Changing a nanobody's interface with a HicB family antitoxin

The target was a toxin-antitoxin system HicB family antitoxin from Cyanophyceae.

Target sequence: MTNTISHRGYVGQVTIDVEDNCLYAQLINAPKVHFTCEGQTVSELVKSFSSWIDDYIAGFSEAGLDVVQPQVLAAA

Starting nanobody (VHH), numbered sequentially along the chain: QVQLQESGGGLEQPGGSLRLSCATSGVIYSILATGWYRQAPGKQRELVATFEINIDEKYADFVEGRFTISRDNAKNTVYLQMNGLRPEDTAVYYCHALVETRRGSPFRNYWGQGTQVTVSS

Computed backbone of the complex, before any changes:
Amino acid sequence: MTNTISHRGYVGQVTIDVEDNCLYAQLINAPKVHFTCEGQTVSELVKSFSSWIDDYIAGFSEAGLDVVQPQVLAAA
Amino acid sequence: QVQLQESGGGLEQPGGSLRLSCATSGVIYSILATGWYRQAPGKQRELVATFEINIDEKYADFVEGRFTISRDNAKNTVYLQMNGLRPEDTAVYYCHALVETRRGSPFRNYWGQGTQVTVSS
């Protein structure tokens, strides 16, 4: 799939929002974790997605909470 | 500037009950997790109960159905109803929140000062 971005195993599905003239990514492989982010470029989108994932992992880890692990997406 | 204020600790007998409260104030865009931890002398701080962005409530195994976490989102207040208290529940109980103060800001963990819960033997 060329419509996805990934960071540390977490996968975001990328969508073009023509009305808002932006790209957004929705996290798709972490159960019940609902996260979206936006960017005007692919580079901005990847940065926003990656920063959120990093902050989520670091914040939960520091608090001793279990980080929801990314699921491996099935190819079949 | 996010502040957490606990109340409700005290001394109880085995089998007794206490209700802890934690008010959260300050500028908050979202809360990724909020709940209660405890630390007994000589032990590491451990999770008791939490609300998380991806999960409703979650309890540590040692709770064994005796404690209930609840919240009033209008007041930004989290509660821990503690029933069936045991001497091993004796600890300082800390309120916690993992907070994003505006969209896109780094997440920060905030802790209250702690409230002592003592269960006599």
């Amino acid at each position: 799939m060329t419509n996805t971005i990934s960071h540390r195993g977490y996968v975001g599905q990328v969508t073009i929002d023509v009305e808002d003239n932006c790209l957004y990514a929705q996290l798709i492989n972490a159960p019940k974790v609902h996260f979206t982010c936006e960017g005007q470029t692919v580079s901005e989108l990847v940065k926003s997605f990656s920063s959120w994932i990093d902050d989520y992992i670091a914040g939960f880890s520091e608090a001793g909470l279990d980080v929801v692990q990314p699921q491996v997406l099935a190819a079949a | 500037q996010v502040q957490l204020q606990e109340s409700g600790g005290g001394l109880e007998q085995p089998g007794g009950s206490l209700r802890l409260s934690c008010a959260t104030s300050g500028v908050i865009y979202s809360i990724l997790a909020t709940g209660w931890y405890r630390q007994a002398p000589g032990k590491q701080r451990e999770l008791v109960a939490t609300f998380e962005i991806n999960i409703d409530e979650k309890y540590a195994d040692f709770v064994e159905g005796r404690f209930t976490i609840s919240r009033d989102n209008a007041k930004n207040t989290v509660y821990l109803q503690m029933n069936g208290l045991r001497p091993e529940d004796t600890a300082v109980y800390y309120c916690h929140a993992l907070v994003e103060t505006r969209r896109g800001s780094p997440f920060r963990n905030y802790w209250g000062q702690g409230t002592q819960v003592t269960v006599s033997s």

All structures and effects on binding were computed, and none was measured by experiment.

1. Leu32Trp/Ala33Trp/Leu98Val on the binder sent predicted binding far below that of the parent sequence, here the starting nanobody. In CDR1, Leu32 had grazed target Phe60 and Ala33 had rested against it, while Leu98 in CDR3 had covered target Gly59 and Phe60. The variant could not be placed reliably on the target. Two bulky rings may have crowded this patch while valine withdrew from it, but that was only an inference. The changes were dropped.

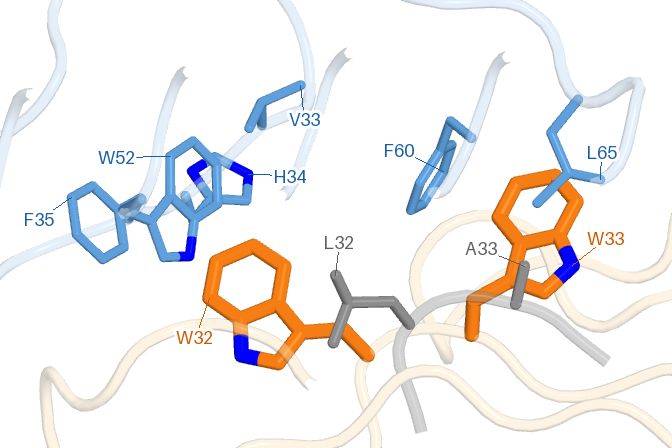
Leu32Trp/Ala33Trp near target Trp52, Phe60 and Leu65, with old side chains in gray, new ones in orange and target residues in blue. Only one of the repeated predictions is pictured each time, with dashes for its possible hydrogen bonds; some don't hold up in repeat predictions, and the text doesn't count them.

2. Variant Ser30Arg/Phe107Leu behaved as an improved binder in the predictions and became the parent sequence. In CDR3, Leu107 kept the phenylalanine's contacts with Trp52, Asp55 and Tyr56 on the target helix and added a backbone hydrogen bond to Asp55. In CDR1, Ser30 had made no lasting contact, whereas arginine brushed target His34, Phe35, Thr36 and Trp52. Binder Leu32 also settled against target Trp52. The smaller leucine may have let CDR3 sit closer, though neither change was tested alone.

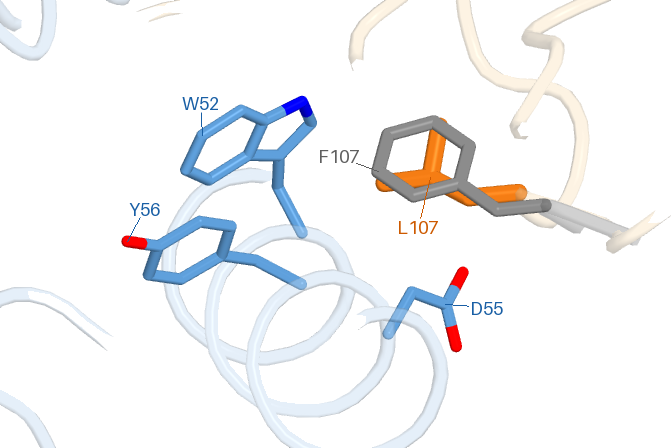
Phe107Leu beside target Trp52, Asp55 and Tyr56.

3. In terms of predicted binding, Ala33Gly/Glu100Asn was a large step backward from the parent sequence. Ala33 had lain against target Phe60, and Glu100 in CDR3 had only skimmed target Trp52. No dependable model of the complex emerged. Glycine removes alanine's methyl group and loosens the backbone, which could have spoiled the fit at Phe60, but Glu100Asn could not be cleared of blame.

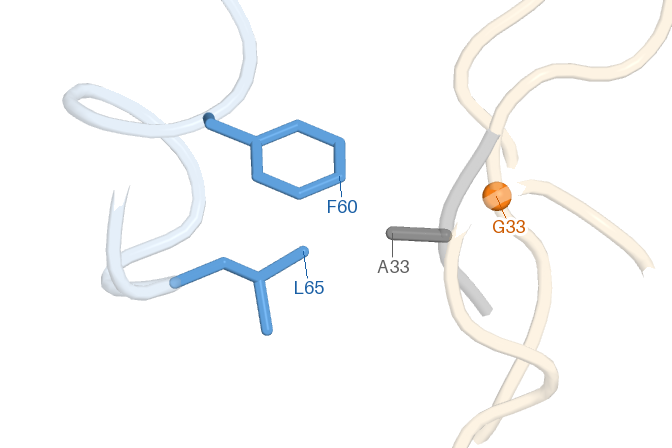
Ala33Gly with target Phe60 and Leu65.

4. Next came Leu98Ile/Arg103Asp, both in CDR3, and computed affinity for the target worsened. Isoleucine still touched target Phe60 but gave up leucine's contact with Gly59. Arg103 had formed a salt bridge with Glu38 on a target strand, and aspartate put a negative charge beside that same carboxylate. Trading attraction for repulsion was a plausible cost. New contacts from binder Leu32 to target Phe60 and binder Ile55 to target Lys32 did not rescue the design.

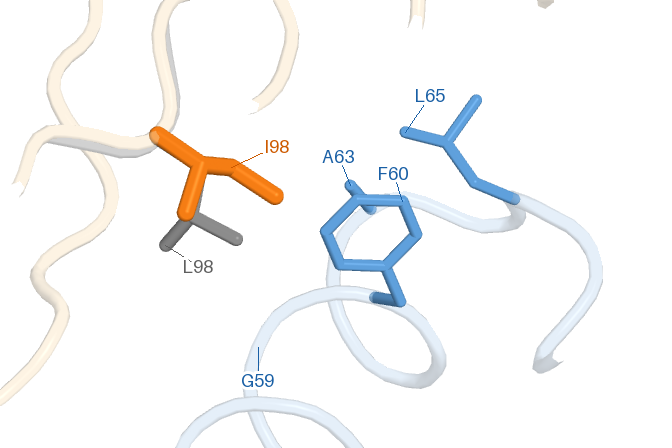
Leu98Ile among target Gly59, Phe60, Ala63 and Leu65.

5. When the binder took on Thr34Asn/Glu52Leu, its engagement with the target was predicted to be impaired. Position 34 in CDR1 had no stable target contact with either side chain. In CDR2, Leu52 touched target Phe60 and Leu65 just as glutamate had. Leucine would seem the natural partner for those hydrophobic residues, so the contacts did not explain the loss.

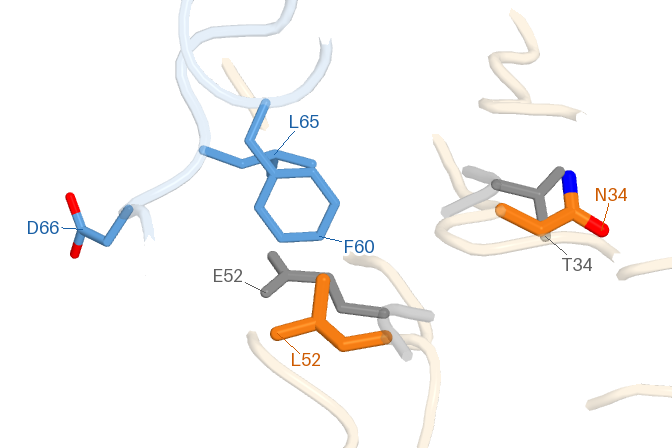
Thr34Asn/Glu52Leu with target Phe60, Leu65 and Asp66.

6. Leu32Met/Asn54Gln/Leu107Tyr on the binder brought predicted binding sharply down from the parent sequence. Met32 kept leucine's contact with target Trp52. In CDR2, Asn54 had touched target Lys32 and Val68, while the longer glutamine moved to target His34 and hydrogen bonded to its backbone. Tyr107 kept the same helix neighbors and gained a hydrogen bond to target Trp52, but lost the backbone bond to Asp55. The salt bridge from binder Arg103 to target Glu38 also vanished, suggesting that CDR3 had shifted.

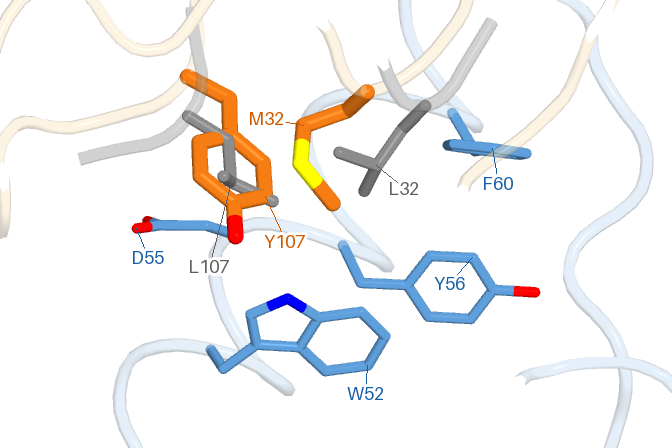
Leu32Met/Leu107Tyr near target Trp52, Asp55, Tyr56 and Phe60.

7. Variant Leu32Met/Glu52Asp was modelled as a compromised binder. Met32 reached target Phe60 in addition to Trp52, while the shorter Asp52 kept target Phe60 and let go of Leu65. That target leucine also lost binder framework residue Leu47 and met binder Thr50 instead. Poorer packing around Leu65 was one possible cause, although the two changes could not be separated.

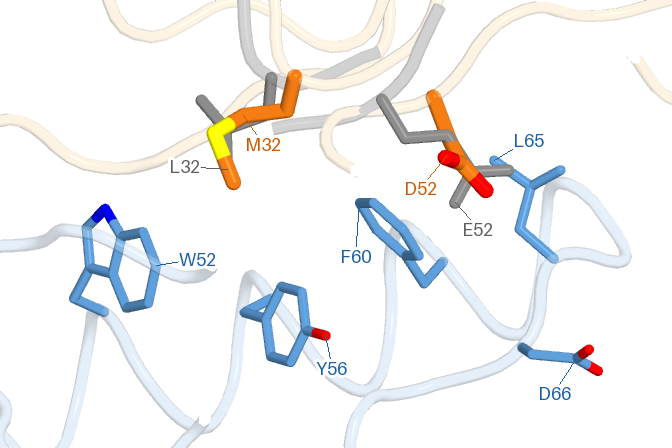
Leu32Met/Glu52Asp with target Trp52, Phe60 and Leu65.

8. For computed binding, Leu107Ile/Asn109Tyr was a major step backward. Both CDR3 positions had held the target helix: Leu107 at Trp52, Asp55 and Tyr56, and Asn109 through hydrogen bonds to Glu62 and the Gly59 backbone. The variant gave no trustworthy bound arrangement. Tyrosine probably could not reproduce the compact amide's bonds, and isoleucine, which branches next to the backbone, may have fitted poorly too.

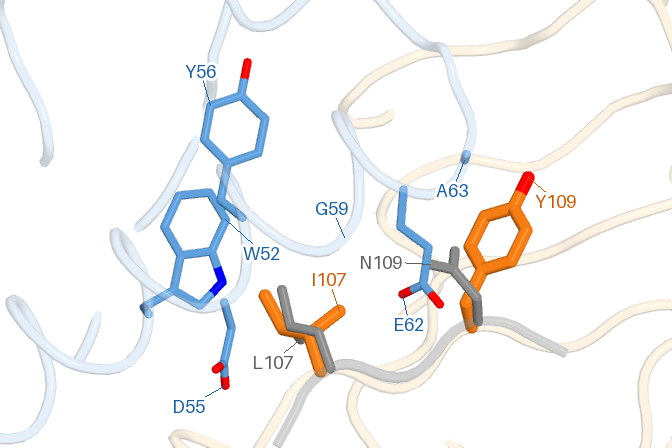
Leu107Ile/Asn109Tyr along target Trp52, Asp55, Tyr56, Gly59 and Glu62.

9. With Ile55Asp/Leu98Phe/Ser105Gln, predicted affinity improved, and this design became the parent sequence. Phe98 retained leucine's contacts with target Gly59 and Phe60 and extended to Tyr56. Binder position 55 in CDR2 had no regular partner before or after, and Gln105 in CDR3 lost serine's faint touch on target Asp55. Binder Glu52 also came away from Phe60. An aromatic ring meeting two target aromatics was the likeliest source of the gain, but no design isolated it.

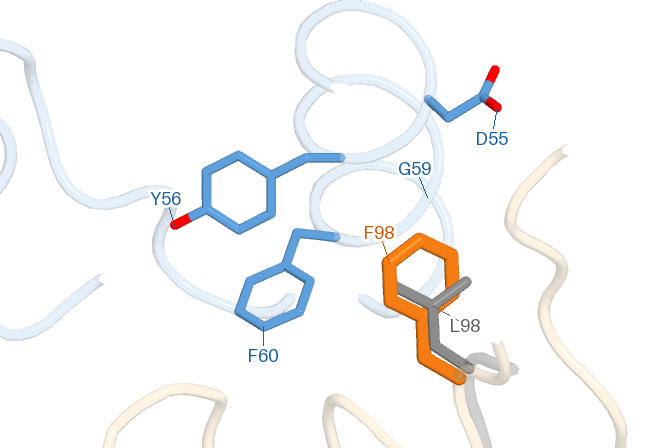
Leu98Phe beside target Tyr56, Gly59 and Phe60.

10. Once the binder carried Glu52Leu/Ile53Phe/Pro106Arg, its expected engagement with the target was impaired. Leu52 reached target Phe60 and Leu65, which glutamate no longer did, and Phe53 in CDR2 kept isoleucine's contacts with target Val33, Tyr56 and Phe60. In CDR3, Arg106 turned proline's glancing contact with target Asp55 into a salt bridge. Target Lys32 exchanged packing with binder Asn54 for binder Asp56. These mostly favorable-looking contacts did not account for the decline.

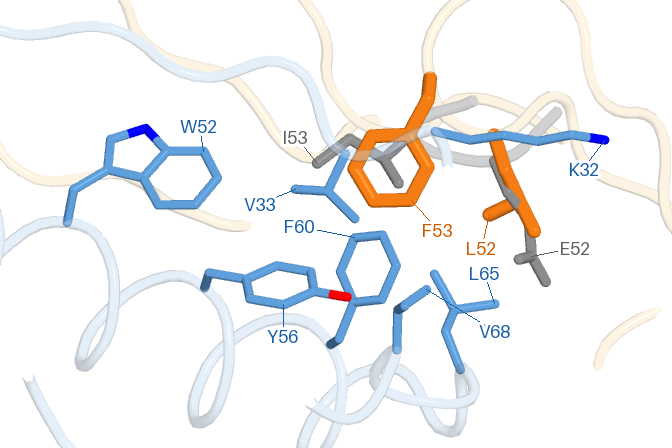
Glu52Leu/Ile53Phe near target Val33, Tyr56, Phe60 and Leu65.

11. Ile53His/Asn54Tyr/Phe98Leu on the binder lowered predicted binding relative to the parent sequence. His53 left target Val33, picked up Lys32 and Val68, and hydrogen bonded to Tyr56. Tyr54 lost asparagine's contact with target Lys32, and Leu98 fell short of target Tyr56. Binder Glu52 and Lys58 gained hydrogen bonds to the target backbone, while Leu47 parted from target Leu65. The new polar contacts apparently did not repay the lost hydrophobic ones.

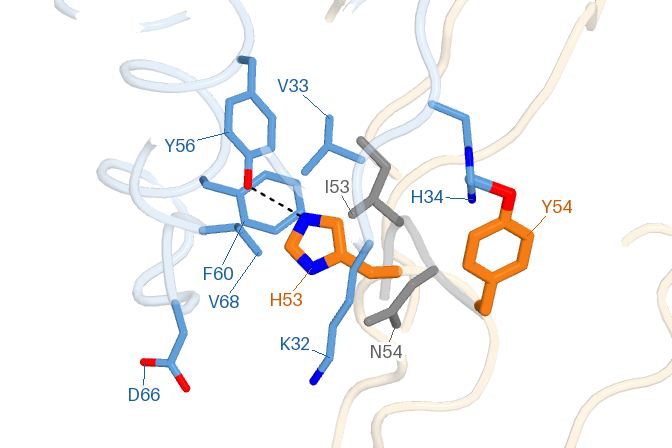
Ile53His/Asn54Tyr with target Lys32, Val33, Tyr56, Phe60 and Val68.

12. Variant Asp56Asn/Phe98Tyr behaved as a severely compromised binder in the calculations. Neutralizing Asp56 in CDR2 removed its salt bridge with target Lys32. Tyr98 stayed on target Gly59 and Phe60 and hydrogen bonded to the target's Asp55 backbone, but left Tyr56. Binder Leu47 and His96 also lost target Leu65 and Ala63, respectively. The added hydroxyl may have displaced the ring and its neighbors, compounding the missing charge pair.

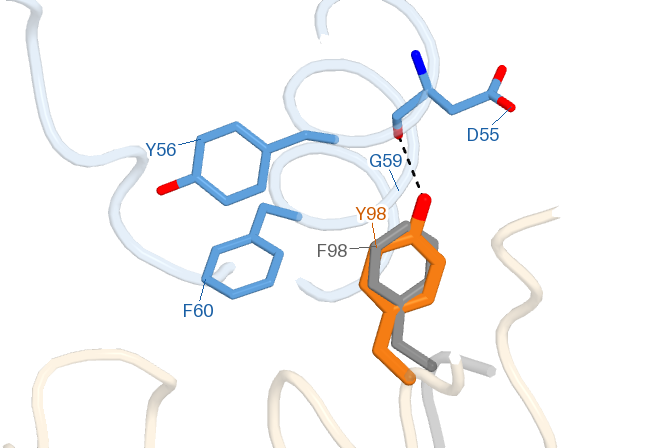
Phe98Tyr beside target Asp55, Tyr56, Gly59 and Phe60.

13. In terms of modelled binding, Arg30Ser/Lys58Glu/Pro106Arg was a step back from the parent sequence. Ser30 lost the hydrogen bond that arginine by then made to the backbone of target His34. In CDR2, reversing the charge of Lys58 broke its salt bridge with target Asp66. Arg106 again paired with target Asp55 and also hydrogen bonded to Ser51, but this seemingly could not offset the losses.

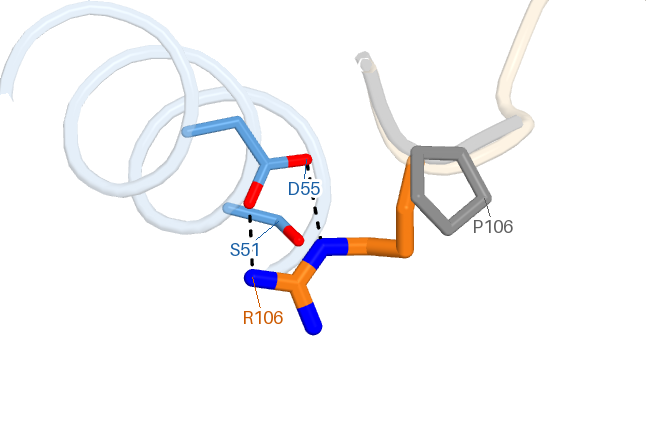
Pro106Arg with target Ser51 and Asp55.

14. Next came Arg30Trp/Asn54Thr/Pro106Lys, and computed affinity improved, making it the parent sequence. Trp30 exchanged the hydrogen bond to target His34 for packing against target Phe35 and Trp52, a suitable surface for a broad indole ring. Thr54 kept asparagine's contact with target Lys32, and Lys106 formed a salt bridge with target Asp55, which proline had only brushed. Binder Ile53 lost target Phe60. Since salt bridges from position 106 had also appeared in losing designs, tryptophan was an appealing explanation, though an unproven one.

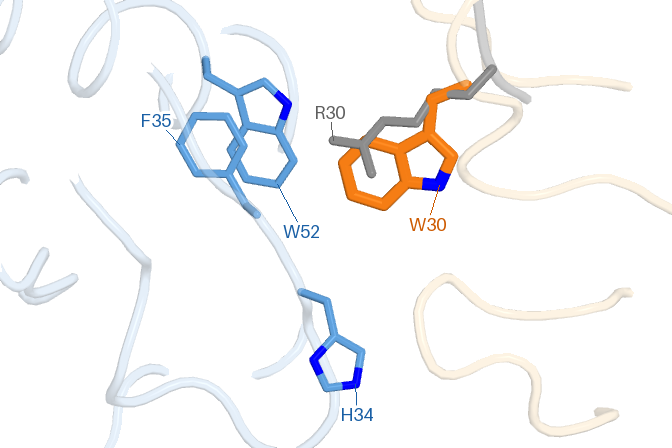
Arg30Trp near target His34, Phe35 and Trp52.

15. When the binder took on Thr54Val/Asp56Lys/Leu107Ile, its predicted engagement was greatly impaired. Val54 touched target Val33 as well as Lys32, but Lys56 forfeited aspartate's salt bridge to that lysine. Ile107 held target Trp52 and Asp55, backbone bond included, yet both it and binder Ile53 lost target Tyr56. Binder Thr50 and Glu52 gained target Leu65 and Phe60, respectively. The broken charge pair and thinner packing at Tyr56 probably outweighed those gains.

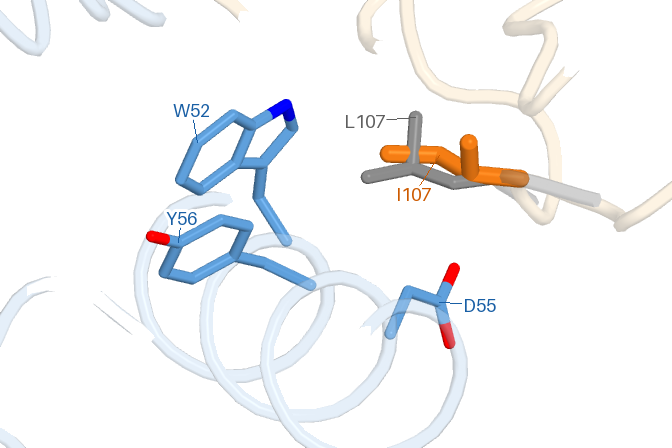
Leu107Ile beside target Trp52, Asp55 and Tyr56.

16. Trp30Arg/Ile53Leu/Thr54Asn on the binder took predicted binding down from the parent sequence. Arg30 returned to the target His34 backbone, giving up Phe35 and Trp52. Leu53 kept target Val33 but swapped Trp52 and Tyr56 for Phe60, and Asn54 left target Lys32 to hydrogen bond with His34. Binder Glu100 and Asn109 gained contacts with target Trp52 and Gly59, while Arg103 lost its bond to the target Thr36 backbone and Lys106 lost its salt bridge. Reduced aromatic packing and those CDR3 losses may both have mattered.

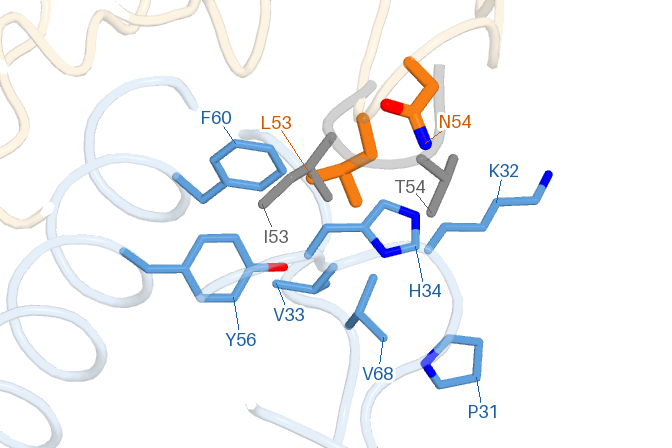
Ile53Leu/Thr54Asn among target Lys32, Val33, His34, Tyr56 and Phe60.

The best overall was design 14, which carried Ser30Trp/Asn54Thr/Ile55Asp/Leu98Phe/Ser105Gln/Pro106Lys/Phe107Leu relative to the start. It was predicted to bind far better than the starting nanobody, with a confidently modelled interface.

Final sequence: QVQLQESGGGLEQPGGSLRLSCATSGVIYWILATGWYRQAPGKQRELVATFEITDDEKYADFVEGRFTISRDNAKNTVYLQMNGLRPEDTAVYYCHAFVETRRGQKLRNYWGQGTQVTVSS

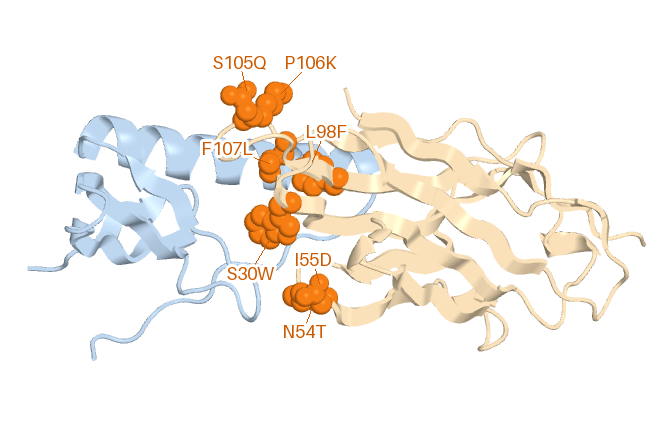
The final complex, with the target in pale blue, the binder in pale orange and side chains that differ from the start as orange spheres.

Every design combined changes, so preferences at single positions remained inferences. The predictions favored close hydrophobic coverage of the target helix at Trp52, Tyr56 and Phe60, along with nearby Val33 and Phe35. On the binder, that meant tryptophan at 30, leucine at 32, a small alanine at 33, isoleucine at 53, phenylalanine at 98 and leucine at 107. Binder Tyr37 and His96 extended the interface to target Ala63, Leu47 covered target Leu65, and a compact Thr54 rested against target Lys32.

Around that core, the predictions favored complementary charges: binder Asp56 with target Lys32, binder Lys58 with target Asp66, binder Arg103 with target Glu38, and binder Lys106 with target Asp55. They also favored keeping the small amide of binder Asn109 for its hydrogen bonds to target Gly59 and Glu62.

Designs fared worse when they removed or reversed the binder's charges at 56, 58 or 103, put glycine or tryptophan at 33, or replaced Leu32, Glu52 or Ile53. Even conservative changes, such as tyrosine or isoleucine at either 98 or 107, appeared only in losing designs. Extra hydrogen bonds or hydrophobic contacts were no guarantee of better predicted binding, especially when existing packing or salt bridges were lost along the way.